Changing a nanobody against Clostridium thioredoxin, one residue at a time

The target was thioredoxin from Clostridium, with this sequence: MVKDIFDSNFKEEVLECDKPVVVEFFATWCPHCKALAPVLEKVSEETEGVKFVRMDIDQNLESVRRFNIESTPTLIIFENGEIVDANIGFLPRRQLVDFIQANI

The starting binder was a nanobody, numbered here sequentially along its chain rather than by an antibody scheme: QVQLVETGGGLVQPGGSLRLSCTASGFTLSGMMVTWYRQAPGKQRELVAVIVGRRDSTNYTDSVRGRFTISRDNTKNMVYLQMNSLKPEDTAVYYCNVAMIPSWGQGTQVTVSS

Predicted structure:
Amino acid sequence: MVKDIFDSNFKEEVLECDKPVVVEFFATWCPHCKALAPVLEKVSEETEGVKFVRMDIDQNLESVRRFNIESTPTLIIFENGEIVDANIGFLPRRQLVDFIQANI
Amino acid sequence: QVQLVETGGGLVQPGGSLRLSCTASGFTLSGMMVTWYRQAPGKQRELVAVIVGRRDSTNYTDSVRGRFTISRDNTKNMVYLQMNSLKPEDTAVYYCNVAMIPSWGQGTQVTVSS
Repeated sequence: MVKDIFDSNFKEEVLECDKPVVVEFFATWCPHCKALAPVLEKVSEETEGVKFVRMDIDQNLESVRRFNIESTPTLIIFENGEIVDANIGFLPRRQLVDFIQANI
Repeated sequence: QVQLVETGGGLVQPGGSLRLSCTASGFTLSGMMVTWYRQAPGKQRELVAVIVGRRDSTNYTDSVRGRFTISRDNTKNMVYLQMNSLKPEDTAVYYCNVAMIPSWGQGTQVTVSS
């Protein structure tokens, strides 16, 4: 399951989480984000010990500024409140799985 | 005090090369998400390249892929942008930025002109 989160709960949901957290920055108008959504949902159901969340860039301007999000989709992996990896742009399923597995 | 300083810009002919440096003081760049941006006159700042994490994972905007290389030297607390096969369209002020650090340097001017 990929949970929608917001600037108001980012600290609790991401920075204070004791598991690795995959954050997708997306936009509802972005075709690559629409294509990634079912892939990311399926990967989230198949990956134990990892939390998956997403943030709409049009509703979360604090995080967009904080992480300099200039394109979507952008995936950032957090662990223990720190950024450990990121990917800018669309990833097909195999590459998405590899990206996540390299960072858990 | 936290500072970022960009150096290495200059005037170069098309096809030439430059290496930009981003130096941090007051904090360590190791493992951090460091991005090179550029801004041409009258245009918005755009992403050029990013390096992140302990594996030094990298990504590039399409217009520089294959010509620019971002790298990190943790012993010197520096991030580099190697710029090869420069084109007039690469002319801009280049800035480095670190995610979660709200500090920008003054940038370094790159001018590609015959």

The site ran along the target's strand from Ile83 to Ile88 and took in the helical residues Arg66 and Phe67 and the loop residue Asn68. At the start, the binder's CDR2 faced the strand, with Val52 against Ala86 and Arg55 in a salt bridge with Asp85. In CDR3, Ala99 and Met100 rested on the target's Phe67, and Met100 also reached Ile83. The binder's framework residue Tyr37 lay against Asn68. All the structures and outcomes here are model-based predictions, and none has been tested in an experiment.

We begin in CDR2 with S57I, a change predicted to be strongly deleterious. The binder's Ser57 had no stable contact with the target, yet with isoleucine the model could no longer place the nanobody reliably. A branched, greasy side chain may sit poorly near the target's charged Asp85, though the contacts do not establish that.

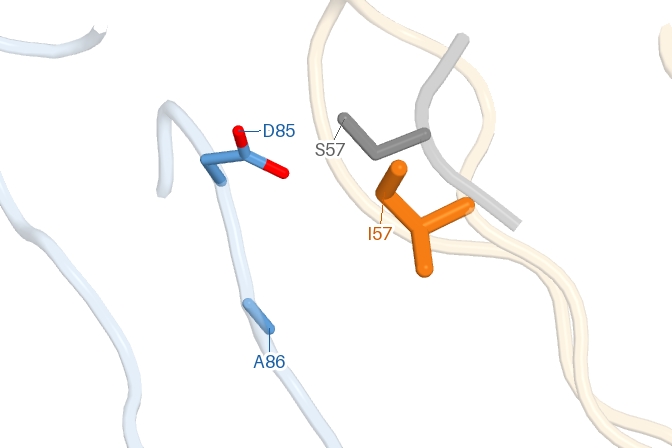
The S57I change near the target's Asp85 and Ala86, with the old side chain gray, the new one orange and target residues blue. Dashes in these pictures mark polar contacts in a single prediction; a bond that most other predictions lack is treated as absent in the text.

The next candidate, V52Y, was inferior to the starting design by the score. Valine in this CDR2 position had nestled against the target's Ala86, whereas tyrosine left the binding pose uncertain. A large ring plausibly needed more room than the strand allowed.

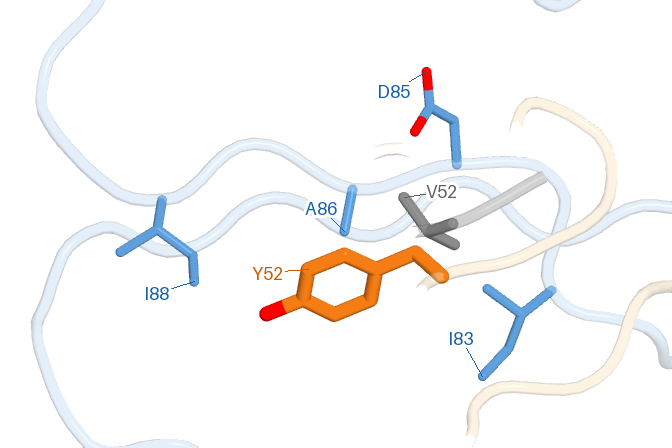
The V52Y change with the target's Ile83, Asp85, Ala86 and Ile88.

One residue along, G53A made the nanobody less likely to bind, by the model. The binder's Gly53 only grazed the target's Val84, but adding a single methyl group was enough to leave no dependable pose.

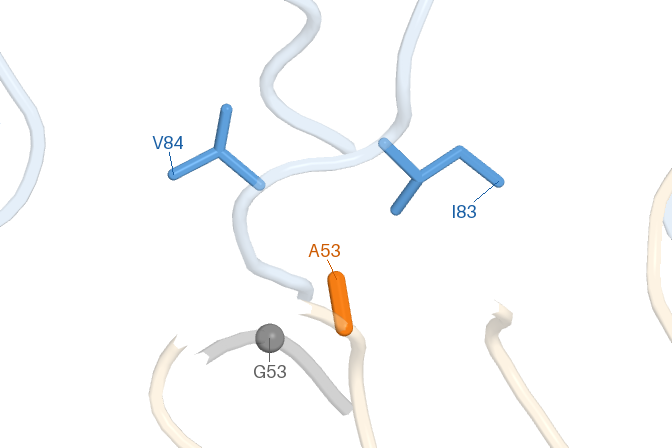
The G53A change beside the target's Ile83 and Val84.

With G53S, the predicted effect was severely deleterious. The light touch on Val84 again gave way to an uncertain placement, so a polar side chain was no remedy. Glycine can adopt backbone angles that other residues find costly, and this loop may have depended on them. The starting design remained the current lead.

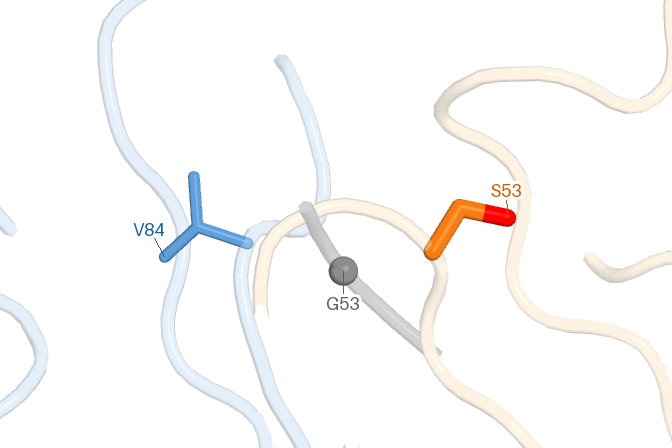
The G53S change beside the target's Val84.

Over in CDR3, M100D was predicted to be neutral. Methionine had lain against the target's Phe67 and Ile83. Aspartate gave up both contacts and instead made a salt bridge and a backbone-to-backbone hydrogen bond with the target's Arg66. The polar gain apparently just balanced the lost hydrophobic packing, and the change was not kept.

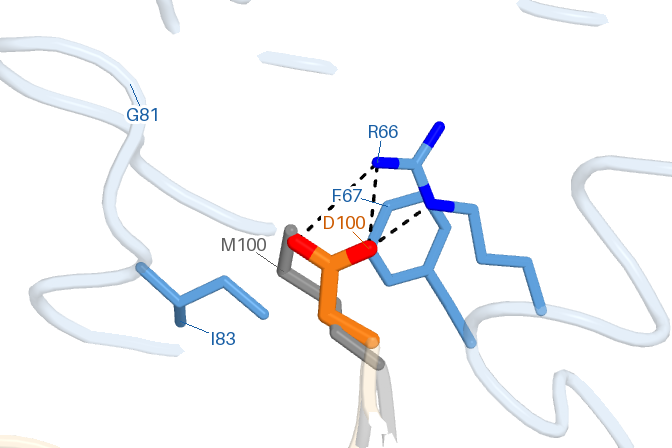
The M100D change among the target's Arg66, Phe67, Gly81 and Ile83.

Back in CDR2, R54P was superior by the score. Arginine had only brushed the target's Val84, while the proline ring settled against it. Contacts appeared elsewhere too: the binder's Arg45 formed a salt bridge with Glu70, its Arg55 a hydrogen bond to Asn103, and its Trp104 packed against Asn68. Proline restricts the backbone, so it may have steadied the loop and helped the whole nanobody seat itself. This candidate became the current lead.

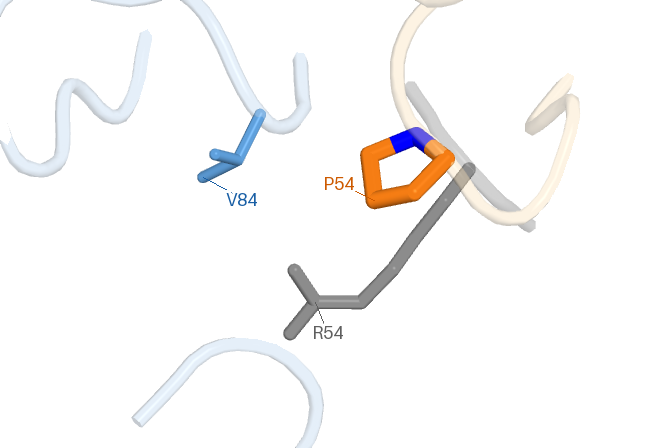
The R54P change against the target's Val84.

On that background, the model judged S57N less likely to bind. In the current lead, the binder's Ser57 now made a hydrogen bond to the target's Asp85. Asparagine kept such a bond and added packing against the same residue, so the contacts alone do not explain the decline. Taken with the isoleucine result, it suggested a position with little tolerance for anything larger than serine.

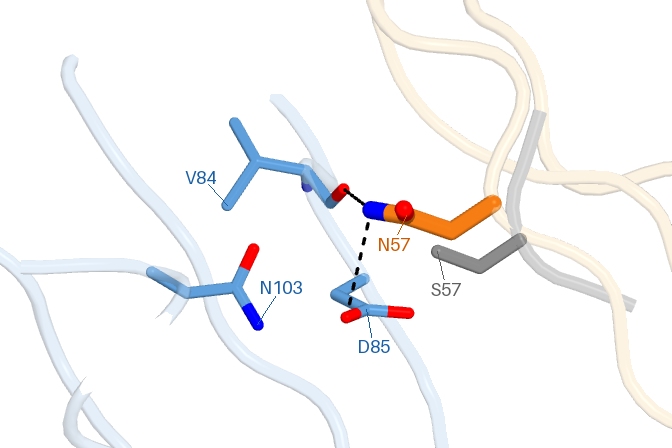
The S57N change with the target's Val84, Asp85 and Asn103.

G53Y came out far inferior to the current lead by the score. The binder's glycine had been skimming the target's Ile83 and Val84. An aromatic ring might in principle cover those hydrophobic residues, but the model found no convincing way to dock this candidate.

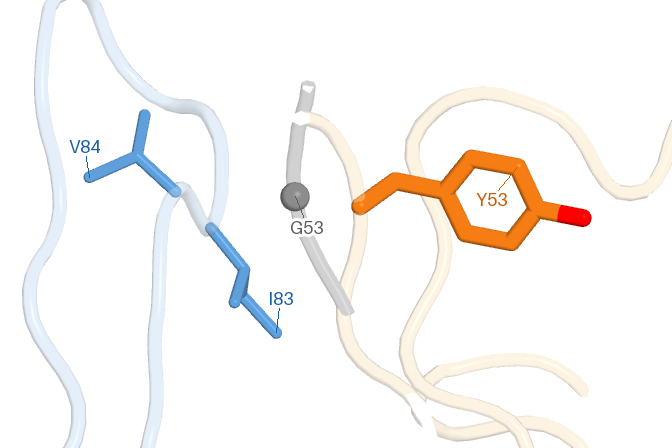
The G53Y change beside the target's Ile83 and Val84.

G53P, at the same position, was also predicted to be highly deleterious. The faint contacts with Ile83 and Val84 were replaced by an unresolved pose, although proline had helped just one residue away. Since small, polar, aromatic and rigid replacements had all fared badly, position 53 probably needed either glycine's backbone freedom or its lack of a side chain.

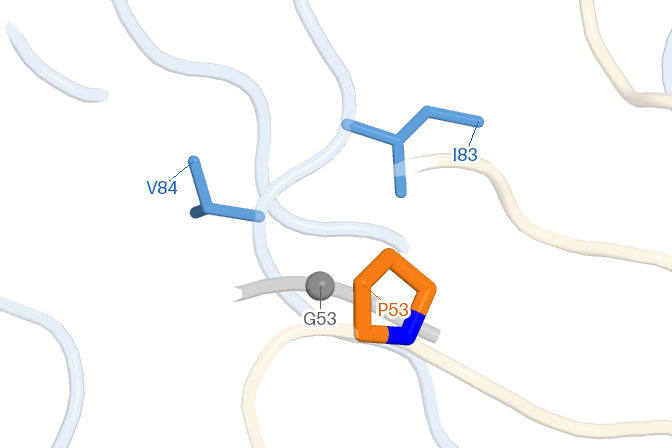
The G53P change beside the target's Ile83 and Val84.

The P54L candidate was less likely to bind than the current lead, by the model. Where the binder's proline had rested on the target's Val84, leucine held no lasting contact. Hydrophobicity alone therefore seemed insufficient, which pointed to proline's compact shape or its hold on the backbone. Pro54 stayed.

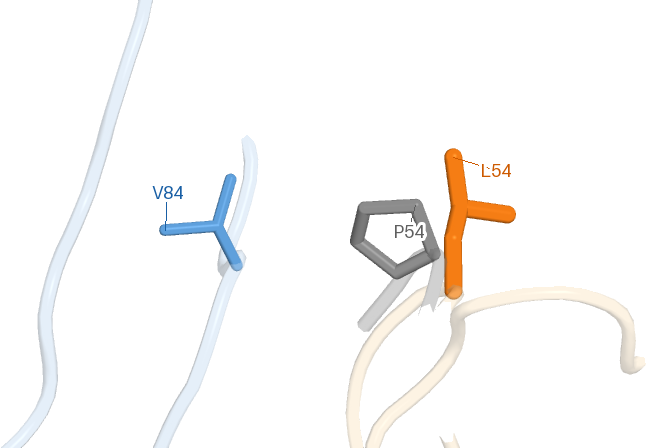
The P54L change near the target's Val84.

Farther along CDR2, N59W was predicted to be beneficial. Asparagine had made only glancing contact with the target's Ala86, Asn87 and Ile88. Tryptophan packed against Ile88 and formed a hydrogen bond to its backbone. An indole offers both a broad nonpolar face and an NH donor, which plausibly suited this end of the strand. The binder's Val52 lost its packing on Ala86, but the candidate still became the current lead, carrying R54P and N59W.

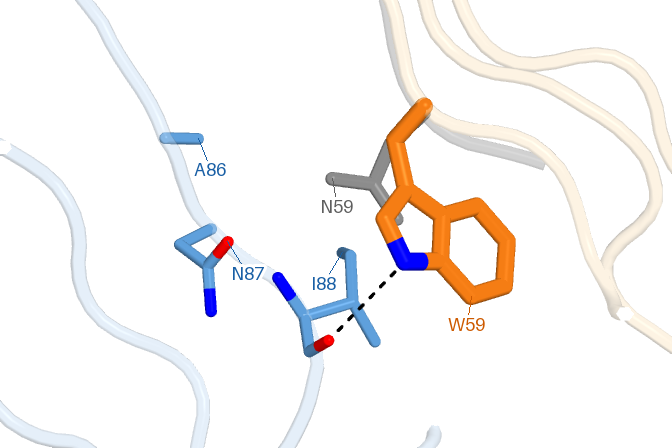
The N59W change with the target's Ala86, Asn87 and Ile88.

In CDR1, G31Y proved inferior by the score. Tyrosine, like the glycine before it, scarcely reached the target's Ile83. Elsewhere, the binder's Leu47, Val50 and Val52 gained packing on Glu70, Ile88 and Ala86, respectively. Those gains do not account for the poorer result, and they show that added contacts need not mean a better prediction.

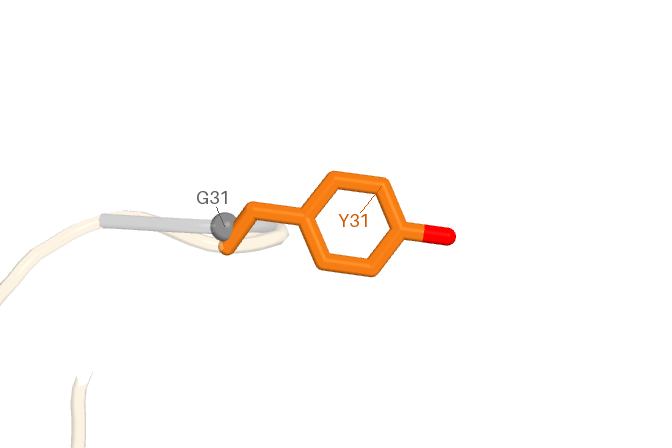
The G31Y change, with no target residue close enough to be drawn.

With M100E in CDR3, the nanobody was more likely to bind, by the model. By this stage, the binder's Met100 made a backbone-to-backbone hydrogen bond with the target's Arg66 and packed against Arg66, Phe67 and Ile83. Glutamate gave up Ile83 but kept the backbone bond and the Phe67 contact, while forming a salt bridge with Arg66. The binder's Arg55 also gained packing on the target's Ala102.

Aspartate had made the same salt bridge without packing on Phe67. Glutamate's extra methylene may have let it do both jobs, although the two acids were tried on different backgrounds. M100E joined the current lead.

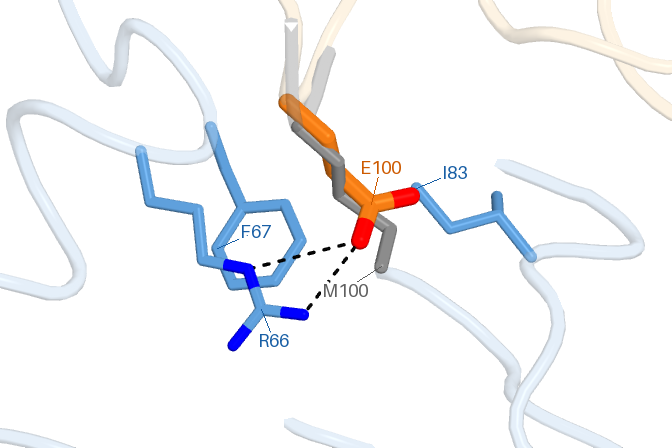
The M100E change with the target's Arg66, Phe67 and Ile83.

The prediction for W59P was deleterious. Proline touched the target's Ala86 but lost both of tryptophan's interactions with Ile88, and the binder's Arg55 slipped off Ala102. With neither the reach of an indole nor an NH to donate, proline seemed a poor substitute, and Trp59 was retained.

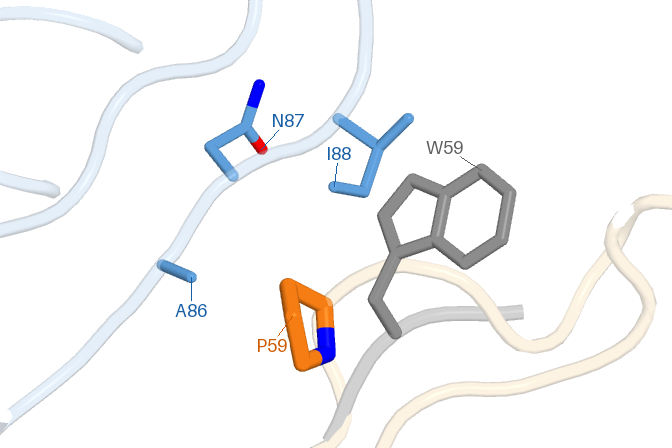
The W59P change with the target's Ala86, Asn87 and Ile88.

By the score, G31L was inferior to the current lead. Leucine in CDR1 came no nearer to a real contact with the target's Ile83 than glycine had, although the binder's Val52 gained packing on that residue. The contacts leave the decline unexplained. As with tyrosine, the added bulk may have disturbed the loop while offering the target little.

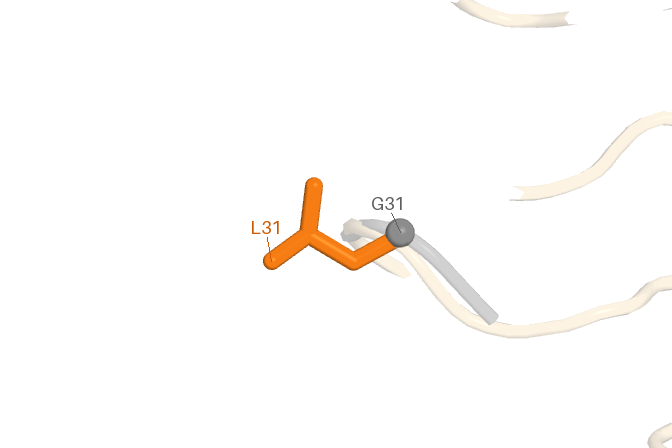
The G31L change, with no target residue near enough to appear.

V52N left the nanobody much less likely to bind, by the model. In the current lead, the binder's Val52 lay against the target's Asp85 and Ala86, and with asparagine no reliable pose emerged. A polar amide may have been costly to bury there. Together with the tyrosine result, this suggested a need for a side chain both small and nonpolar.

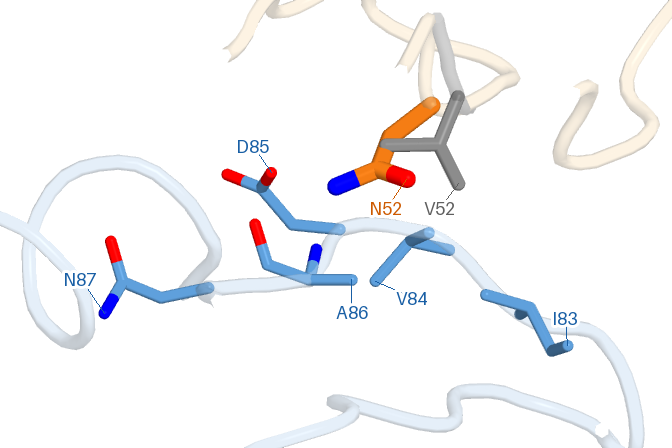
The V52N variant laid onto the earlier design's pose, with the target's Ile83, Val84, Asp85, Ala86 and Asn87.

The best design overall combined R54P, N59W and M100E. It was far superior to the start by the score, and its interface was predicted with confidence. Its sequence was: QVQLVETGGGLVQPGGSLRLSCTASGFTLSGMMVTWYRQAPGKQRELVAVIVGPRDSTWYTDSVRGRFTISRDNTKNMVYLQMNSLKPEDTAVYYCNVAEIPSWGQGTQVTVSS

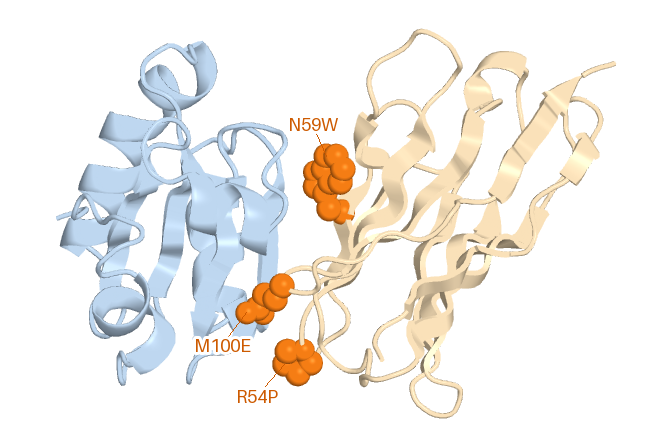
The whole final complex, with the target pale blue, the binder pale orange and the side chains that differ from the start as orange spheres.

So what did this target want from a binder? Along its strand, the predictions favored a CDR2 with a small nonpolar Val52 against Ala86, a rigid Pro54 against Val84, and a large Trp59 that both covered Ile88 and bonded to its backbone. The target's Asp85 took a hydrogen bond from the small Ser57 and a salt bridge from Arg55, which also reached Ala102 and Asn103. In CDR3, they favored Glu100, an acid long enough to pair with Arg66 while resting on Phe67.

Other binder residues supported the modelled interface but were never varied, Arg55 among them. Met33 lay on Ile83 and Ala86, Ala99 on Phe67, and Arg45 paired with Glu70, while Tyr37, Asn97 and Trp104 gathered around Asn68.

The predictions argued against replacing Gly53, adding bulk at positions 31 or 57, putting a large or polar residue at 52, or giving up Pro54 or Trp59. They favored side chains whose shape and chemistry matched a nearby target residue, on loops that kept their glycines.